The starting design is an 86-residue minibinder modelled against the ribonuclease P protein component of Candidatus Yanofskybacteria, possibly a single domain of that protein.

Target sequence: MALPLKNRLKTERDFKNVFRKGKTVSSGLLFCKILQKELAASRFGFIVPARKFPLAVGRNKIKRILSEAVLAELPNIREGWDIIVGLQDKHKNREELIADLVKVLRKAGLIK

Starting binder sequence: SSAKEELIEFTEEEMKQVKDDPKAYKLLKRLLDFIKNNSIEEIKSAIAEFEENYPNYPHYISVLAMLKLDAGMLSPDEISYEEEED

Folding the sequences together gives this model.
């Protein structure tokens, strides 16, 4: 199931804003950019660089795995943040990606 | 200010966050100097070299990603935004 629309960073402008102004945190395979916003639902964006993942099908699969993992954790994630999650290294499997997502969000202080 | 000036400023801010990591700082300084001294087209043609065999330094990856975003080098499947709605 995909993230609800209210939980998505939807525009290039918002993406650039979070990238430019957000704090950077990393753990394992992932980094994130986090920017605190007014009280509202947290919004998520994803980036999977083509350099490490040259096939578009693979990049779309990774985005889907991360999006689904965020959805599963959503009750435990603080509101009021714009968040970009990026892949910084090659993953070995789906489970490693999911574990690293939880770890990077926790390190960023975003888990309740 | 120009798009290039904004990219320089962004890179300088990322460098401040790694002042205590000499390897990351040096790598970002090299990228900053390259950005300052070259045209956008020269930067586009060289960006793959800056991605080649780099260590996993999140601030360095962040600058490369922003550079690619500004240059229009990110394909739709590399990112998650879908629409321009302003």
């Amino acid at each position: 199931m995909a993230l609800p629309l209210k939980n998505r960073l939807k525009t290039e402008r918002d993406f650039k804003n979070v990238f430019r102004k957000g704090k950077t945190v990393s753990s394992g395979l992932l980094f994130c950019k986090i920017l605190q916003k007014e009280l509202a639902a947290s919004r998520f964006g994803f980036i999977v660089p083509a350099r490490k993942f040259p096939l578009a099908v693979g990049r779309n699969k990774i985005k889907r795995i991360l999006s689904e993992a965020v959805l599963a954790e959503l009750p435990n994630i603080r509101e009021g943040w714009d968040i970009i999650v990026g892949l910084q290294d090659k993953h070995k499997n789906r489970e490693e990606l999911i574990a690293d997502l939880v770890k990077v969000l926790r390190k960023a202080g975003l888990i309740k | 200010s120009s798009a290039k000036e904004e990219l320089i400023e962004f890179t300088e801010e990322e460098m401040k966050q790694v002042k205590d990591d000499p390897k990351a700082y040096k790598l970002l300084k090299r990228l900053l100097d390259f950005i300052k001294n070259n045209s956008i087209e020269e930067i586009k043609s060289a960006i793959a070299e800056f991605e080649e065999n780099y260590p996993n330094y999140p601030h360095y990856i962040s600058v490369l990603a922003m550079l690619k975003l500004d240059a229009g080098m990110l394909s739709p499947d590399e990112i998650s935004y879908e629409e321009e709605e302003d």

All structures and outcomes described here are computed, and none has been measured in an experiment.

The binder lays helix 4 across a largely hydrophobic patch that includes target F19 and F31, with binder D70 pairing with target K16. From helix 1, binder F10 rests on target F19 and R20, and binder E14 forms a salt bridge with target K33. Helix 5 and the acidic tail follow the target strand around F46 and I47, near target R59 and K63. Each round mutates the working design, the best binder so far.

## Round 1: A48→L/E52→P

In helix 3, binder A48 grazes target R51, and binder E52 forms a salt bridge with it. The variant performs about as well in silico as the starting design and is not kept. L48 finds no lasting partner, while P52 lies against the arginine and hydrogen-bonds to it through the backbone. The salt bridge seems replaceable.

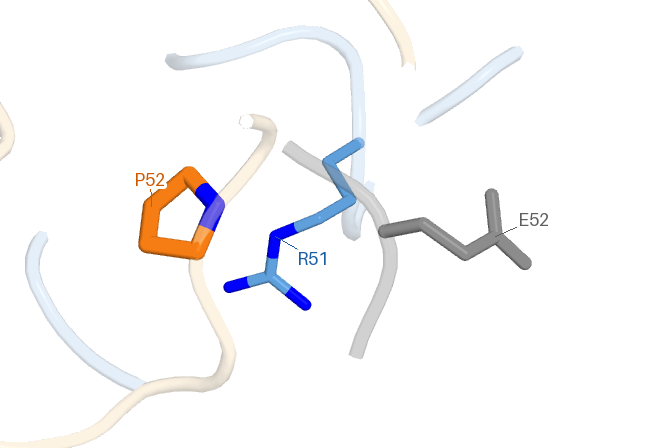
E52→P beside target R51, with the old binder laid onto the new pose; the old side chain is gray, the new one orange and target residues blue. Dashes in these pictures mark polar contacts in a single prediction; only those that persist from model to model count as bonds in the text.

## Round 2: S62→L/D77→A

Binder S62, in helix 4, hydrogen-bonds to target K33; binder D77, in helix 5, touches target A56 and pairs with target R59. Predicted binding is essentially unchanged, so the starting design stays. L62 reaches target F19, T24, F31 and K33, and A77 keeps a backbone hydrogen bond to target K63. Added hydrophobic contact may offset the lost polar interactions, or neither change may matter much.

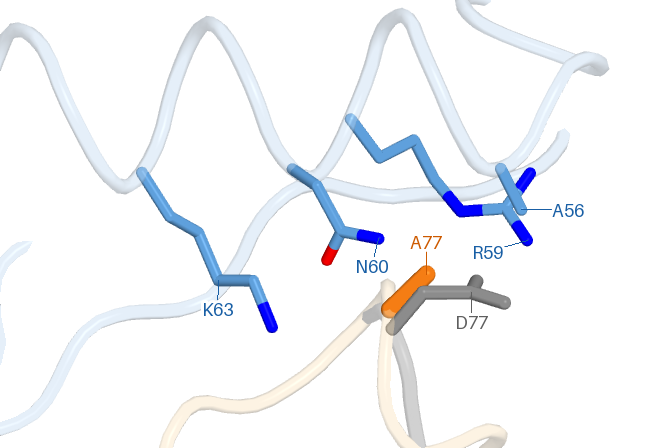
D77→A with target A56, R59, N60 and K63.

## Round 3: Y25→F/H59→Q

Binder Y25, in helix 2, has no consistent target contact, whereas binder H59, in helix 4, lies against target T24. This pair outperforms the starting design in silico and is carried forward. F25 remains off the interface and Q59 only brushes the threonine, but binder P58 now meets target T24 and F31, and binder S62 meets target F19. Helix 4 may sit better, although the same contacts appear in round 1 without benefit, so they do not explain the gain alone.

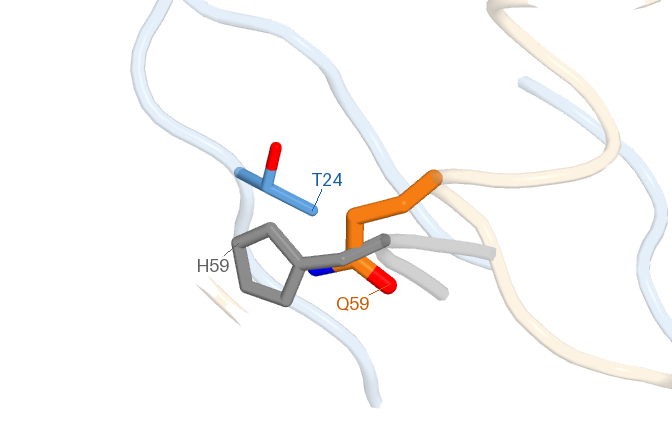
H59→Q next to target T24.

## Round 4: F10→R/E14→L

Both mutations fall in helix 1, where binder F10 covers target F19 and R20 and binder E14 pairs with target K33. The variant is predicted to bind far more weakly and is discarded. No reliable bound arrangement emerges. Plausibly, an arginine is unwelcome beside target R20 while leucine leaves the lysine without its partner, but the two effects cannot be separated.

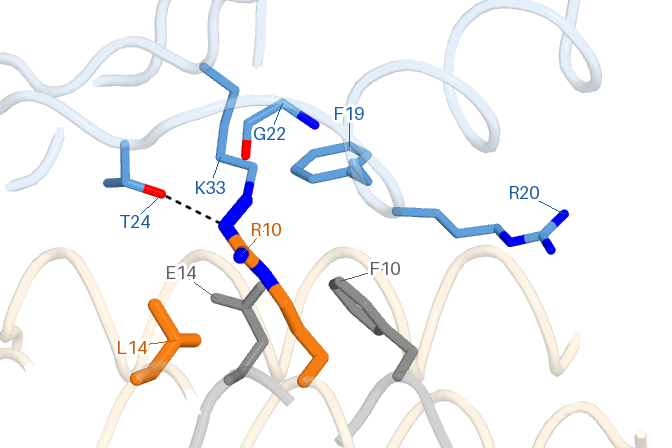
F10→R/E14→L with target F19, R20, G22, T24 and K33.

## Round 5: I61→L

Binder I61 projects from helix 4 onto target F31 and Q88. Its isomer leucine underperforms in silico and is dropped. L61 retains the glutamine contact but loses the aromatic ring. Since size and hydrophobicity hardly change, the fit probably depends on the branching of isoleucine.

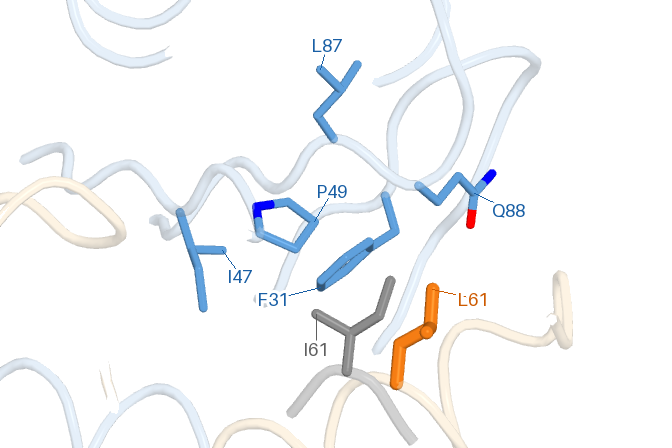
I61→L among target F31, I47, P49, L87 and Q88.

## Round 6: F10→Q/P58→W

Binder F10 sits on target F19 and R20, and binder P58, early in helix 4, on target T24 and F31. Weaker binding is predicted, and neither mutation is retained. W58 keeps both contacts and adds target S26, but Q10 scarcely reaches its neighbours, and binder Y54 leaves target P49 and K52. Either the missing phenyl ring or the bulk of tryptophan could be responsible.

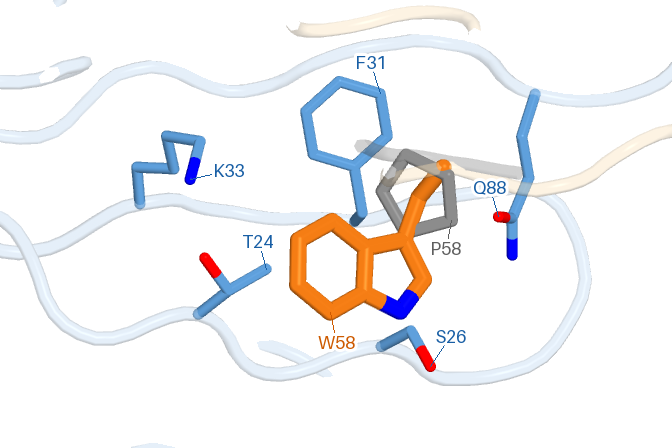
P58→W with target T24, S26, F31, K33 and Q88.

## Round 7: E82→A

In the working design, the tail residue E82 holds no persistent contact with the target. Alanine makes no appreciable difference in silico and is not adopted. It only skims target L9 and K10, suggesting that this side chain contributes little in the current pose.

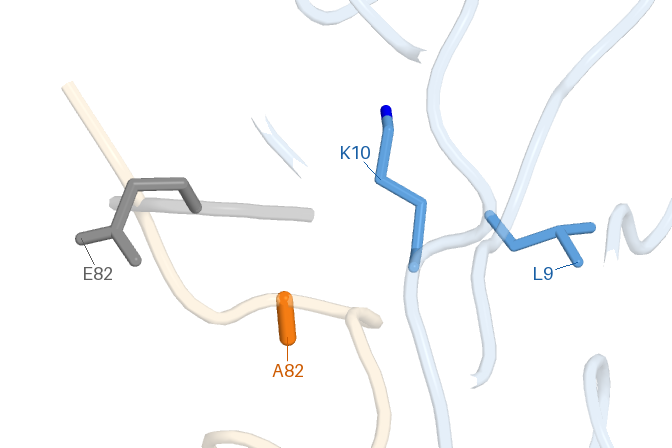
E82→A near target L9 and K10, with the old binder laid onto the new pose.

## Round 8: N56→Q/P58→A

Binder N56, in the loop before helix 4, hydrogen-bonds to target K52 and D89 and touches target Q88; binder P58 contacts target T24 and F31. The variant underperforms severely in silico and is rejected. The model cannot place it with confidence. A longer amide may miss its partners, and losing proline may loosen the start of the helix, though neither idea is tested alone.

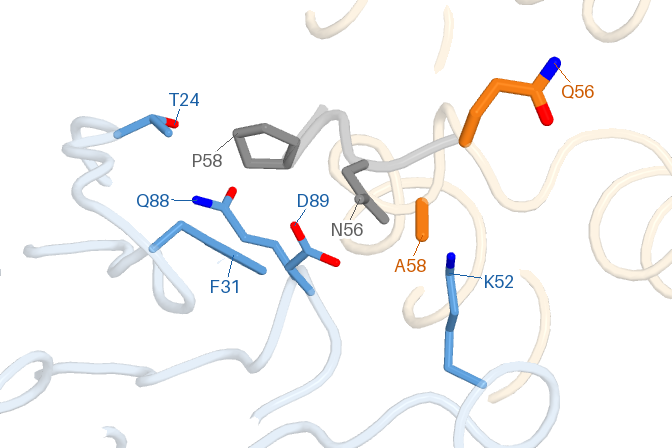
N56→Q/P58→A laid onto the earlier design's pose, with target T24, F31, K52, Q88 and D89.

## Round 9: E52→K

This mutation reverses the charge of binder E52, the salt-bridge partner of target R51. The variant is level with the working design in silico and does not replace it. The new lysine hydrogen-bonds to the arginine through its backbone, as proline does in round 1. Side-chain identity appears to matter little here.

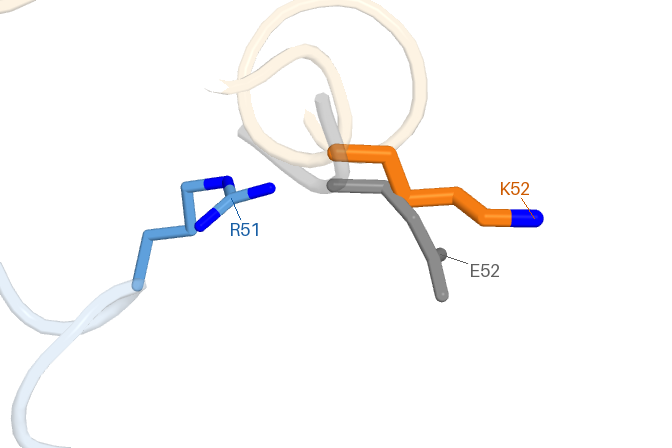
E52→K beside target R51.

## Round 10: I79→M/Y81→G

Binder I79, in helix 5, touches target F15 and I47, while binder Y81 just brushes target L9 and K10. The pair is predicted to bind more tightly and becomes the working design. M79 keeps both contacts and extends to target F19, G81 lies loosely along the surface, and binder S80 gains a hydrogen bond to target K63. Flexible methionine may fill the hydrophobic site better, or glycine may let the tail settle closer.

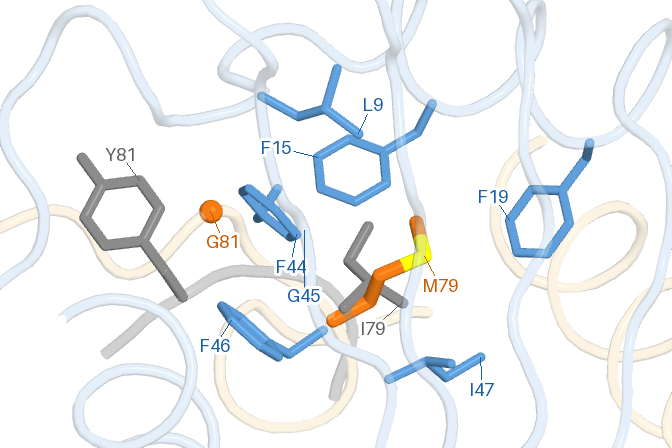
I79→M/Y81→G with target L9, F15, F19, F44, G45, F46 and I47.

## Round 11: F10→I/D70→E

Binder F10 contacts target F19 and R20, and binder D70, in helix 4, pairs with target K16. Although both mutations look conservative, predicted binding is much weaker, and they are set aside. E70 preserves the salt bridge, but I10 touches only the arginine, and binder S62 and M79 also lose target F19. Poorer coverage of that ring is a likely cause, though the longer acid may contribute.

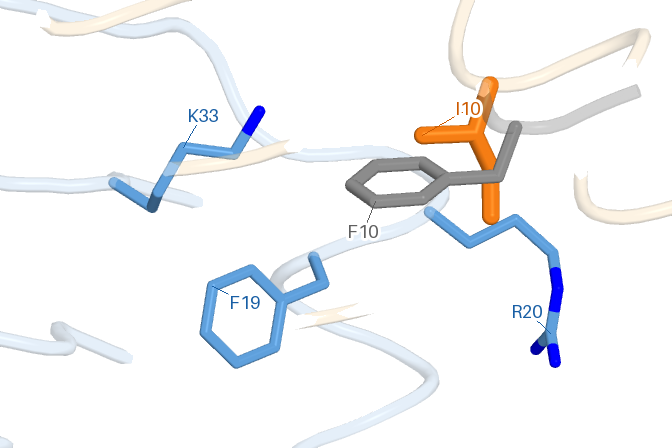
F10→I with target F19, R20 and K33.

## Round 12: E14→F/E83→S

Binder E14 pairs with target K33, whereas binder E83, in the tail, hardly touches target R8. In silico the variant underperforms by a wide margin and is not kept. S83 is as peripheral as before, but F14 makes only glancing contacts, and binder F10 loses target F19. The aromatic newcomer may both remove the salt bridge and displace its neighbour.

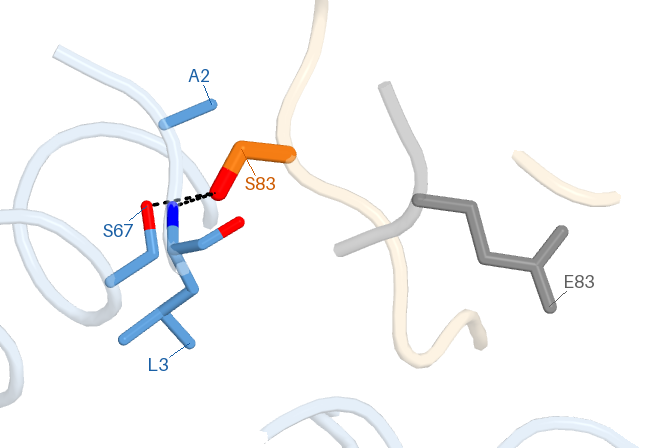
E83→S with target A2, L3 and S67, the old binder laid onto the new pose.

## Round 13: I61→V/M79→R

Binder I61 contacts target F31, P49 and Q88, and binder M79 contacts target F15, F19 and I47. Far weaker binding is predicted, leaving the working design in place. V61 retains only F31, while R79 leaves F19 and I47 and hydrogen-bonds to the backbone of target K10. Both hydrophobic sites are less well filled, which probably accounts for the loss.

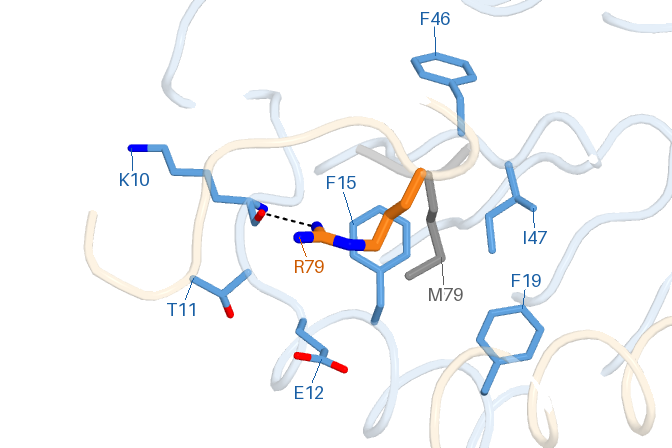
M79→R with target K10, T11, E12, F15, F19, F46 and I47.

## Round 14: A48→E/S62→A

Binder A48 now makes a backbone hydrogen bond to target R51, and binder S62 touches target F19. The variant underperforms in silico and is dropped. A62 keeps its contact, but E48 forms no salt bridge and loses the hydrogen bond, as binder S80 does with target K63. Leucine at 48 also lacks contact in round 1 without a net cost, so the cause is unclear.

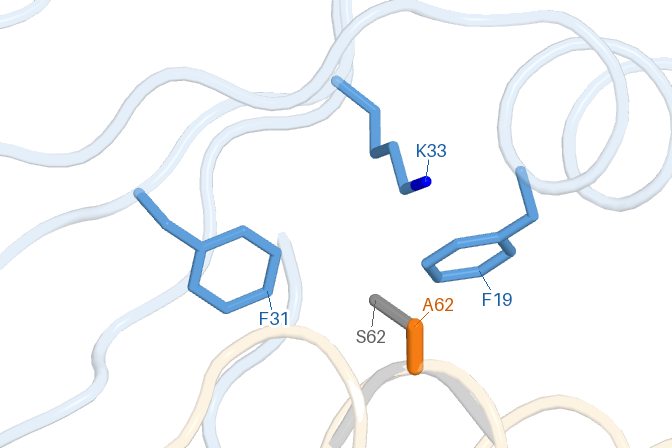
S62→A with target F19, F31 and K33.

## Round 15: E14→I

Here binder E14, the partner of target K33, is mutated alone. Isoleucine is predicted to bind more weakly and is not retained. It scarcely reaches the lysine, and other contacts hold. This supports a real contribution from the salt bridge, consistent with the leucine and phenylalanine variants.

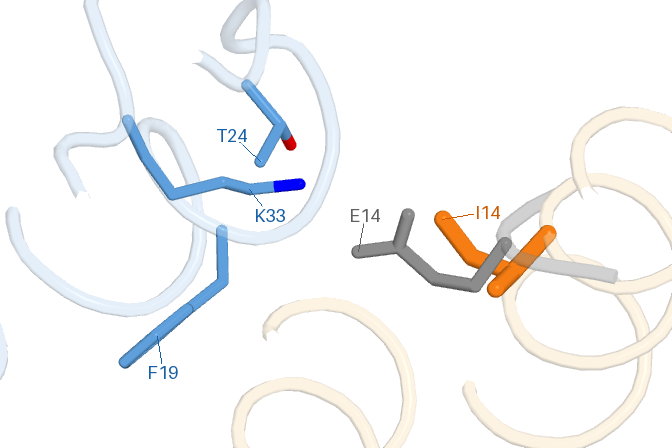
E14→I with target F19, T24 and K33.

## Round 16: Q59→I/P76→R

Binder Q59 lightly touches target T24, and the backbone of binder P76, in helix 5, hydrogen-bonds to target K63. The pair heavily underperforms in silico and is discarded. No dependable pose is found. Arginine may be repelled by this basic surface, or the helix may need its proline, but a role for I59 cannot be excluded.

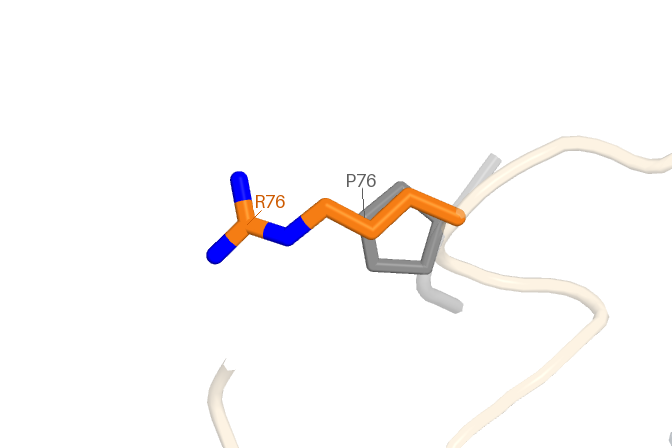
P76→R, with no target residue close enough to be drawn.

## Round 17: E78→G

Binder E78, in helix 5, hydrogen-bonds to the backbones of target V48 and A50 and lies against target R59. Glycine outperforms it in silico and is carried forward. The pose shifts: G78 makes a backbone hydrogen bond to target K63, binder P76 moves onto target T11 and E12, and binder D77 gives up its salt bridge to target R59. The flexibility of glycine probably lets this segment find a better seat.

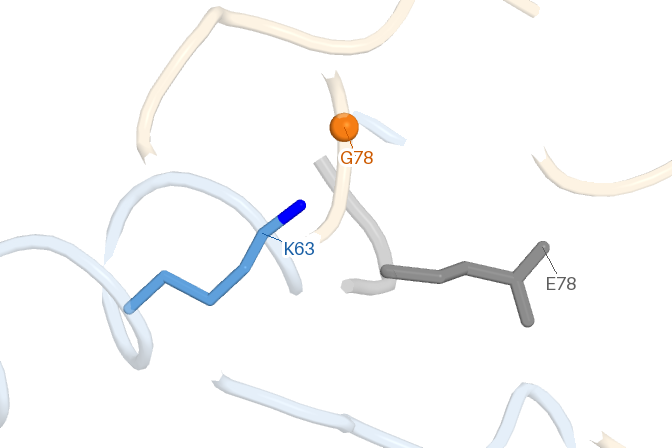
E78→G beside target K63, with the old binder laid onto the new pose.

## What the target wants

The best design carries Y25→F/H59→Q/E78→G/I79→M/Y81→G. It greatly outperforms the starting design in silico, and its interface is predicted with confidence.

Final binder sequence: SSAKEELIEFTEEEMKQVKDDPKAFKLLKRLLDFIKNNSIEEIKSAIAEFEENYPNYPQYISVLAMLKLDAGMLSPDGMSGEEEED

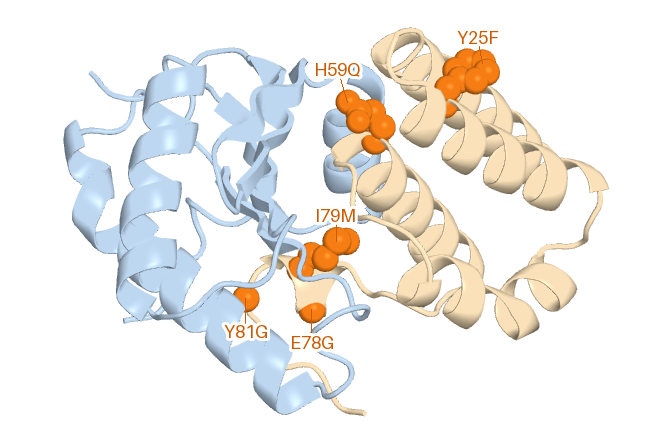
The final complex, with the target pale blue, the binder pale orange and the side chains that differ from the start as orange spheres.

The predictions favor a closely fitted hydrophobic centre. Binder F10, S62, A65 and M66 cover target F19, binder P58 and I61 cover target F31, and binder M79 meets target F15 and I47. Isoleucine is preferred to leucine at 61. Phenylalanine at 10 and methionine at 79 also appear well suited, though that evidence comes from paired mutations.

Around this centre, the models favor acids facing the target's basic residues. Binder E14 with target K33 is the best-supported pair, and binder E6 and D70 meet target R20 and K16. In the final pose, binder E82, E83, E84 and D86 pair with target R8, R64, K63 and R59, although their value there is untested. Not every salt bridge counts, since binder position 52 tolerates charge reversal.

The predictions also favor a flexible approach to the tail, with glycine at binder 78 and perhaps 81. They argue against hydrophobic residues at binder 14 and, less directly, against arginine at 10, 76 or 79 and against disturbing N56 and P58 at the entrance to helix 4.